# Changing a nanobody against a Lachnospiraceae zinc-ribbon protein

The target was a zinc-ribbon domain-containing protein from Lachnospiraceae.

Target sequence: MAEINDALGAKEYLTEMRKKFDKTMAPEMKAAMKEAINALDLQISQSPDITGDGYAPGTDQIVYDTWHCPNCGCSYEYPDDTHDFCPACGQAIRWPQEDS

Starting nanobody, numbered sequentially along the chain: EVQLVESGGGLVQPGGSLRLSCTASGMIDGFNIMGWYRQAPGNQRELAATINSRGTPHYADSVKGRFTISRDKNTVYLQMNSLKPEDTAVYYCHLVIIFRSGRELDYWGQGTQVTVSS

Modelled complex:
Amino acid sequence: MAEINDALGAKEYLTEMRKKFDKTMAPEMKAAMKEAINALDLQISQSPDITGDGYAPGTDQIVYDTWHCPNCGCSYEYPDDTHDFCPACGQAIRWPQEDS
Amino acid sequence: EVQLVESGGGLVQPGGSLRLSCTASGMIDGFNIMGWYRQAPGNQRELAATINSRGTPHYADSVKGRFTISRDKNTVYLQMNSLKPEDTAVYYCHLVIIFRSGRELDYWGQGTQVTVSS
Repeated sequence: MAEINDALGAKEYLTEMRKKFDKTMAPEMKAAMKEAINALDLQISQSPDITGDGYAPGTDQIVYDTWHCPNCGCSYEYPDDTHDFCPACGQAIRWPQEDS
Repeated sequence: EVQLVESGGGLVQPGGSLRLSCTASGMIDGFNIMGWYRQAPGNQRELAATINSRGTPHYADSVKGRFTISRDKNTVYLQMNSLKPEDTAVYYCHLVIIFRSGRELDYWGQGTQVTVSS
């Protein structure tokens, strides 16, 4: 692709450059690029894990009341305490859009 | 519109095995959970097993260790081993799509009979 304009594109470019110049790159530069790649990885959104362990009164349906960061596992109230980024680790969270 | 197509039920002897499958046709967007509920005559429908779109399974205590749920994209499988007469029920495939707002969309299959009898 000709233009880098998002975290995924930047991560892919830096990953390729790190591989391409692995034998000639200073160790400090390799470490810096690894940390930069890790930071970009957090910006690439991931779906939450949504759980529940109880049933709605008088039903056989699980009540989903908790979501978990897919990166660090921290738990939050669902749906009242949802975030675009995990408050603990910074992982971007992909929330699907609905029609309404 | 999503439709669930189930297969794999039947009659087996105690200690036998069956494998159920269910395929969701149509577009599924978002975090979702697929699995099976079961209903024996005269009883309320109860959870048997689920697996979410991230691959995390959940089992009712009554089937843990005997049933294994797995998933390949929109197809979910329930391997039922060491079947007991108490497992006799209609098994319904279930899909729930969960949105950020807390809204859920539920879909149910038509059910497949599993009968465990000597």

All structures and outcomes here came from a prediction model, not from measurement, and real binding may differ.

## 1. R100Y, S101V and G102V

The first mutant changed three neighbours in the nanobody's CDR3 loop. R100 formed a salt bridge with the target's D84, hydrogen-bonded to its T82 and lay against its H83 and W95. S101 hydrogen-bonded to target E98, and the G102 backbone to target Y78.

Computed binding fell sharply. The model could not place the mutant reliably, and any of the three changes could have been responsible.

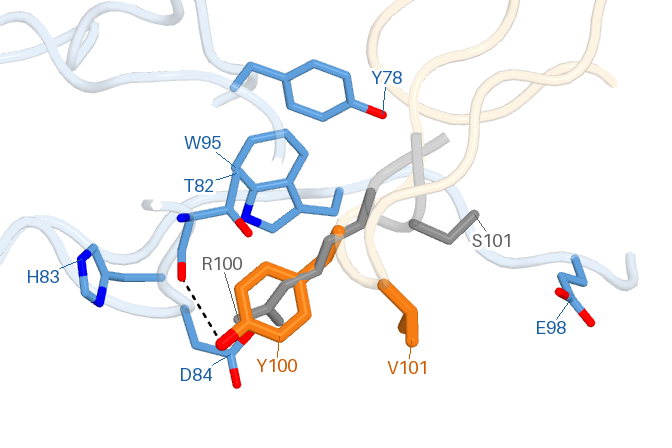
R100Y and S101V near target T82, D84, W95 and E98, with old side chains gray, new ones orange and target residues blue. In every panel, a dashed line is a polar contact in that particular model; some don't hold up in repeat predictions, and the text doesn't count them.

## 2. H58Y and F99Y

In CDR2, H58 only grazed target I62. In CDR3, F99 rested on target Q97 and E98, with a backbone hydrogen bond to target Y78.

By the model, this mutant was about as likely to bind as the parent, which was kept. Y58 met target D53 and Y99 added target P96. Elsewhere, binder L47 reached target I62 and binder T56 bonded to target D49, but R100 lost its bond to the target's T82 backbone. Gains and losses may have cancelled.

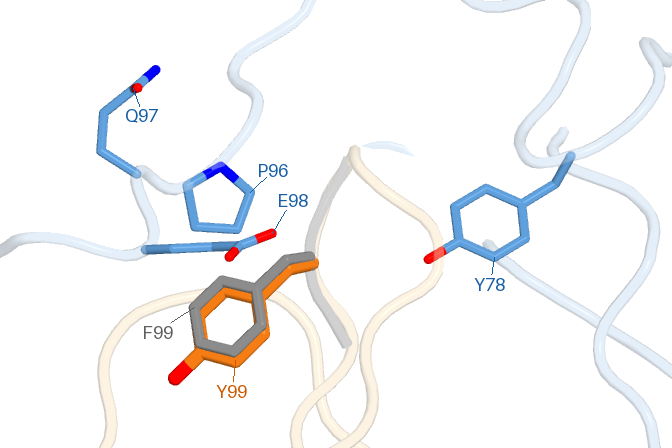
F99Y beside target Y78, P96, Q97 and E98.

## 3. F31K and G102T

The ring of F31, in CDR1, covered target P48, D49 and I50, while G102 bonded through its backbone to target Y78.

The mutant was expected to be a much weaker binder and had no dependable pose. Losing the ring, crowding position 102, or both could explain that.

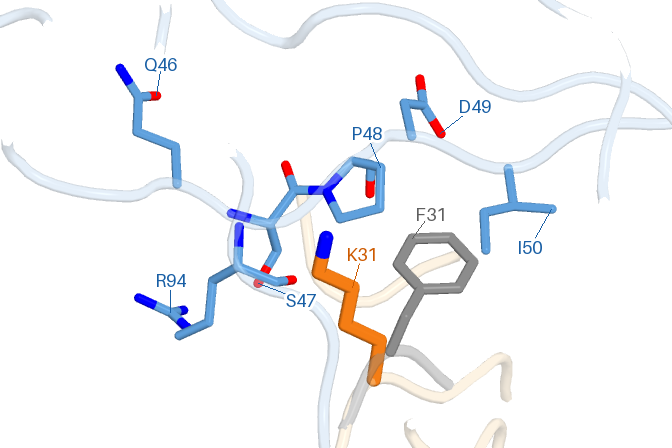
F31K laid onto the parent's pose, near target P48, D49 and I50.

## 4. R100P

Proline replaced the arginine that engaged target T82, H83, D84 and W95.

The model rated binding far less likely and found no convincing arrangement. Proline cannot supply arginine's charge or hydrogen bonds, and it may also have bent the loop.

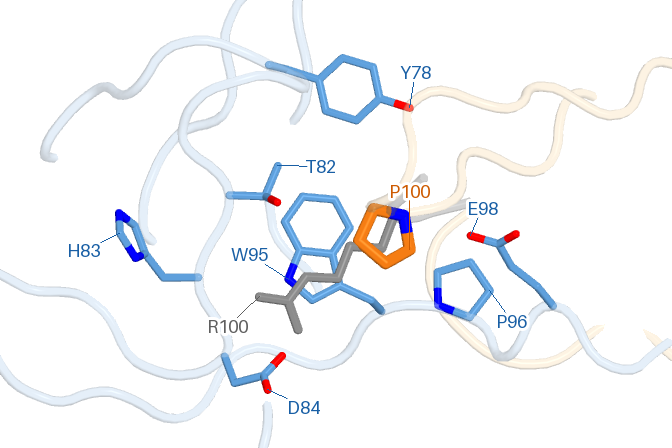
R100P among target T82, H83, D84 and W95.

## 5. G102K and D106Y

Both changes fell in CDR3, where G102 bonded to target Y78 and D106 brushed target Q61.

Computed binding went down. With the complex left uncertain, the effects of the two larger side chains could not be separated.

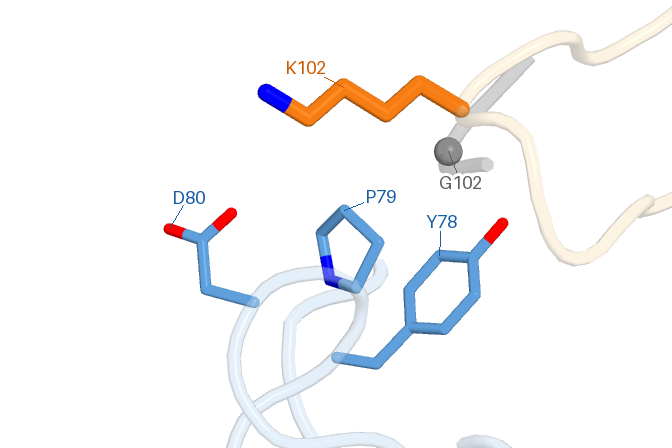
G102K near target Y78, P79 and D80.

## 6. G102F

Here the only change put an aromatic ring on the glycine beside target Y78.

A weaker binder was predicted, with no settled pose. Phenylalanine can stack with tyrosine, but this position may have lacked the room.

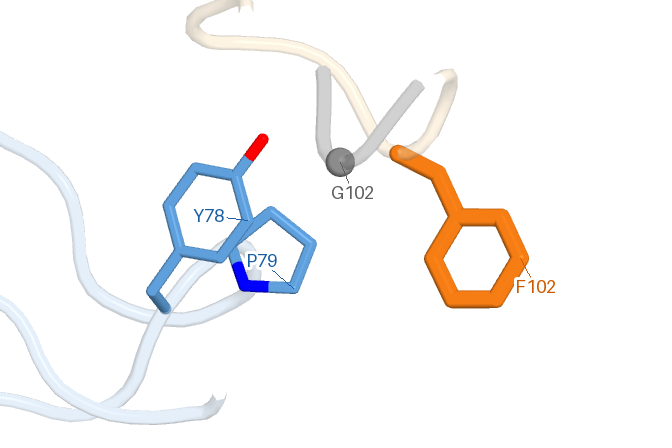
G102F beside target Y78 and P79.

## 7. T56K, F99S and R100Y

T56, in CDR2, lightly touched target D49. F99 lay on target Q97 and E98, and R100 paired with target D84.

Predicted binding dropped steeply, and no trustworthy complex emerged. Losing the arginine was a plausible cause, given R100P, though the other changes may have contributed.

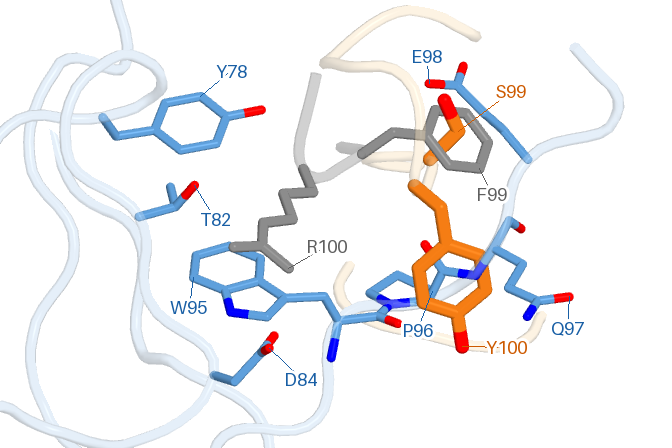
R100Y and F99S laid onto the parent's pose, near target D84, W95, Q97 and E98.

## 8. G30Y, T56D and S101N

G30, in CDR1, just reached target P96, and T56 skimmed target D49. S101 hydrogen-bonded to target E98.

This mutant was less likely to bind, by the model, and its placement was unclear. An aspartate could have repelled target D49, but none of these changes was tested alone.

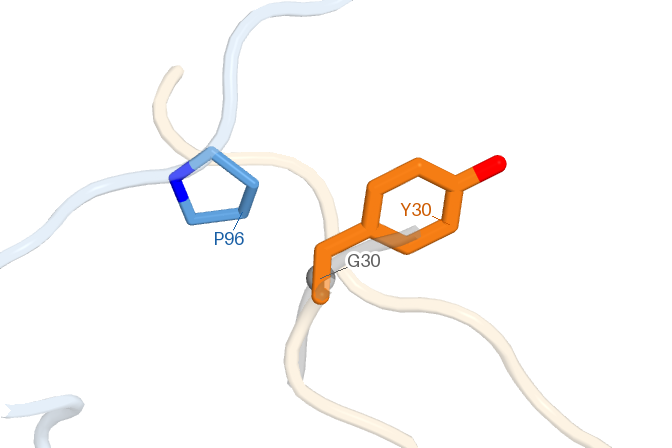
G30Y laid onto the parent's pose, near target P96.

## 9. G102N

Asparagine, modest in size and polar, replaced the glycine bonded to target Y78.

Computed binding declined, leaving no reliable contacts to inspect. Since polar and aromatic replacements both hurt, the loop may have needed glycine's smallness or backbone freedom.

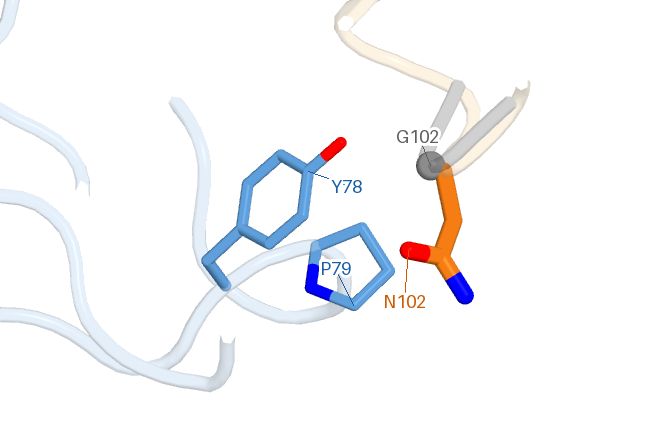
G102N beside target Y78 and P79.

## 10. G102W

The same glycine next to target Y78 became tryptophan, the largest residue.

The mutant was expected to bind more weakly. Its pose was unresolved, again consistent with a position that accommodated side chains poorly.

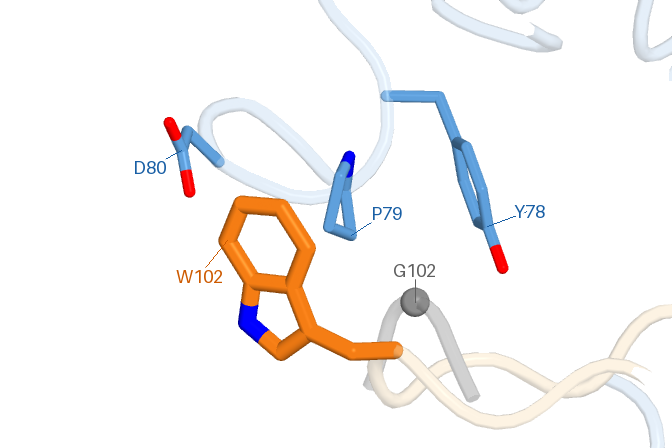
G102W near target Y78, P79 and D80.

## 11. R100L

Leucine took the place of the arginine that lay on target W95 and bonded to target T82 and D84.

Binding became less likely in the model, which offered no firm pose. The penalty was smaller than with proline, but a hydrophobic side chain apparently could not stand in for arginine's charged tip.

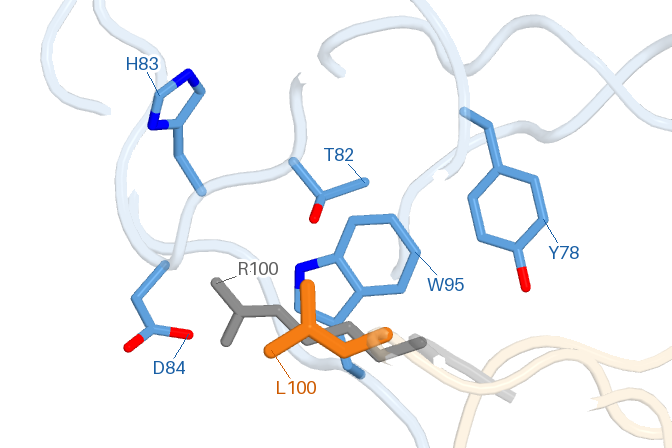
R100L among target T82, H83, D84 and W95.

## 12. R54Y and H58Y

In CDR2, R54 hydrogen-bonded to the target's S47 backbone and touched its D49 and P70. H58 made only glancing contact with target I62.

Computed binding went up, and this mutant became the parent. Y54 kept the arginine's contacts and also pressed against target S47, while Y58 met target D53. The rings probably fitted these loops more closely. H58Y had appeared in a neutral pair earlier, which hinted at R54Y without isolating it.

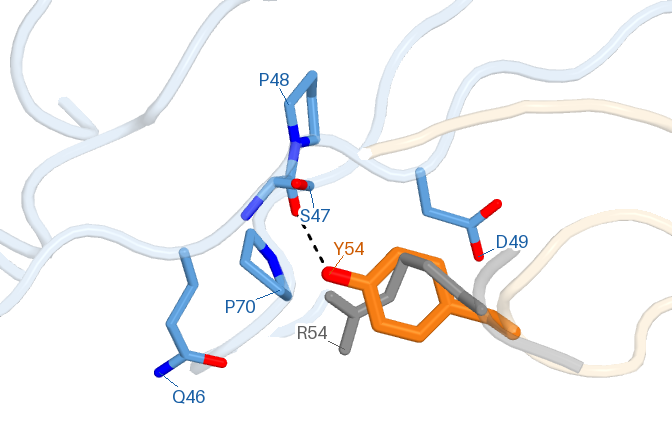
R54Y near target S47, D49 and P70.

## 13. T56Y and F99Y

In the new parent, T56 sat at the edge of target D49. F99 lay along target P96, Q97 and E98, its backbone bonded to target Y78.

The prediction was for a weaker binder, so neither change was kept. Y56 leaned on target D49, and Y99 reproduced the old contacts. These contacts did not explain the decline.

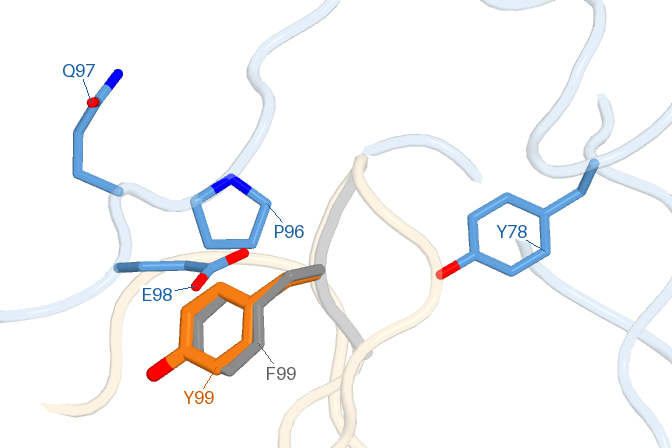
F99Y alongside target Y78, P96, Q97 and E98.

## 14. I98P

I98, in CDR3, nestled against the target's I50, Y64 and Y78.

The proline mutant was expected to be a stronger binder and was carried forward. P98 still touched target I50 and Y78 but no longer Y64, and binder G102 lost its backbone bond to target Y78. The contacts alone did not account for the gain; proline may have stiffened the loop in a useful shape.

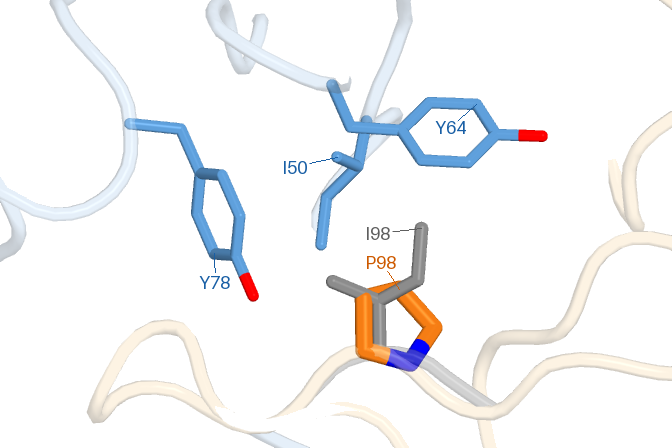
I98P near target I50, Y64 and Y78.

## 15. F31Y, N52S and F99Y

F31 covered target P48, D49 and I50, and N52, in CDR2, hydrogen-bonded to that same D49. F99 ran along target P96 to E98.

By the model, binding became more likely, and all three changes joined the parent. Y31 kept the ring's contacts, reached target S47, and hydrogen-bonded to target D49 and the target's I50 backbone. S52 preserved the bond to target D49, and binder T56 added another. Y99 gained no new partners, and binder P98 lost touch with target Y78. The richer network around target D49 was a likely reason, though no single change could be credited.

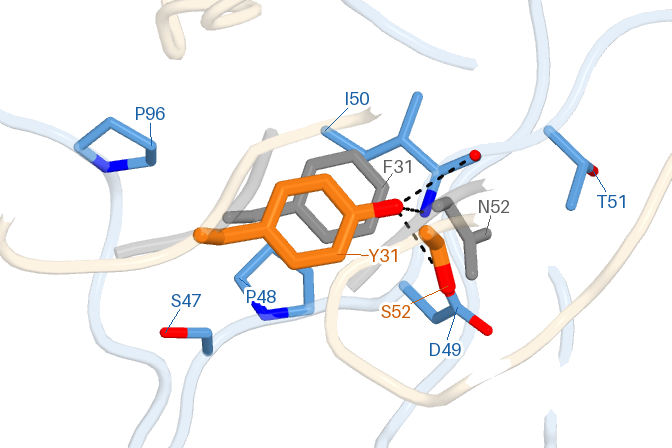
F31Y and N52S near target S47, P48, D49 and I50.

## 16. Y58L

By now, Y58 touched target D53 and I62 and hydrogen-bonded to the backbone of that D53.

Computed binding held roughly level, and the parent kept its tyrosine. L58 touched only target I62, suggesting that the contacts with target D53 added little.

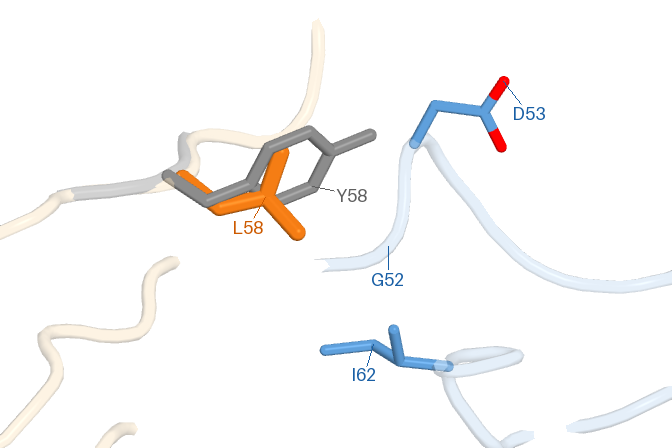
Y58L near target G52, D53 and I62.

## 17. R100G

Glycine removed the side chain that still engaged target T82, H83, D84 and W95.

A far weaker binder was predicted, with no credible pose. The gains elsewhere seemingly could not make up for losing this arginine.

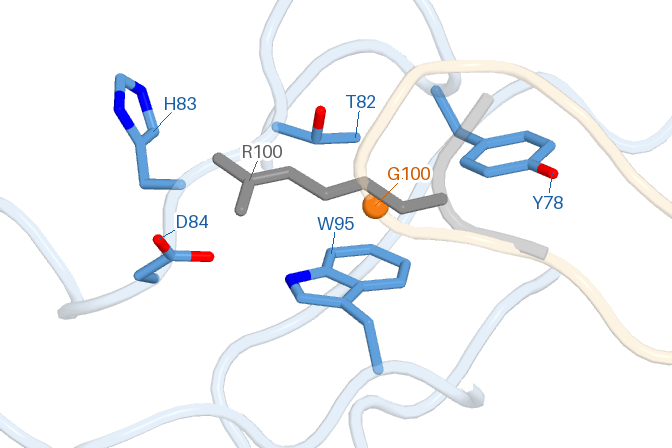
R100G among target T82, H83, D84 and W95.

## What the predictions favor

The best design carried F31Y, N52S, R54Y, H58Y, I98P and F99Y. It was expected to be a much stronger binder than the start, although its modelled interface was only moderately certain.

Final sequence: EVQLVESGGGLVQPGGSLRLSCTASGMIDGYNIMGWYRQAPGNQRELAATISSYGTPYYADSVKGRFTISRDKNTVYLQMNSLKPEDTAVYYCHLVIPYRSGRELDYWGQGTQVTVSS

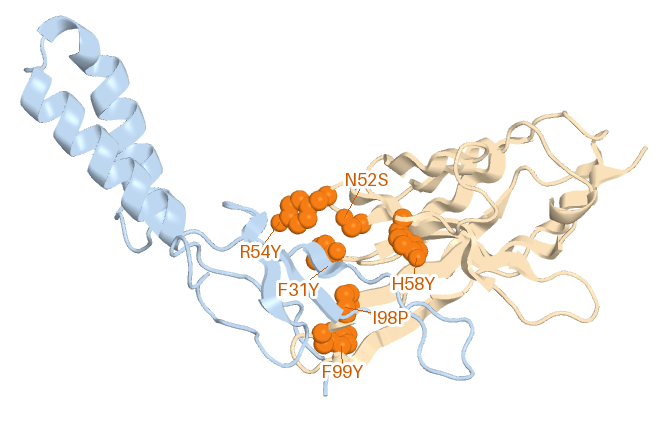
The final complex, with the target pale blue, the binder pale orange and side chains changed from the start as orange spheres.

Above all, the predictions favor arginine at binder position 100, where it pairs with target D84, bonds to target T82 and lies against target H83 and W95. In the same loop they favor glycine at 102 and proline at 98, probably for shape. Position 99 showed no clear preference between phenylalanine and tyrosine.

Around target S47 to I50, they favor tyrosines at binder positions 31 and 54, which combine a broad ring with hydrogen bonding. Small hydroxyl side chains at 52 and 56 complete the network around target D49. That evidence came from grouped changes, so it supports the combination more than any one residue. Position 58 accepted either tyrosine or leucine against target I62.

The clearest changes to avoid are replacing binder R100 and adding a side chain at G102: every mutant that did either lowered computed binding.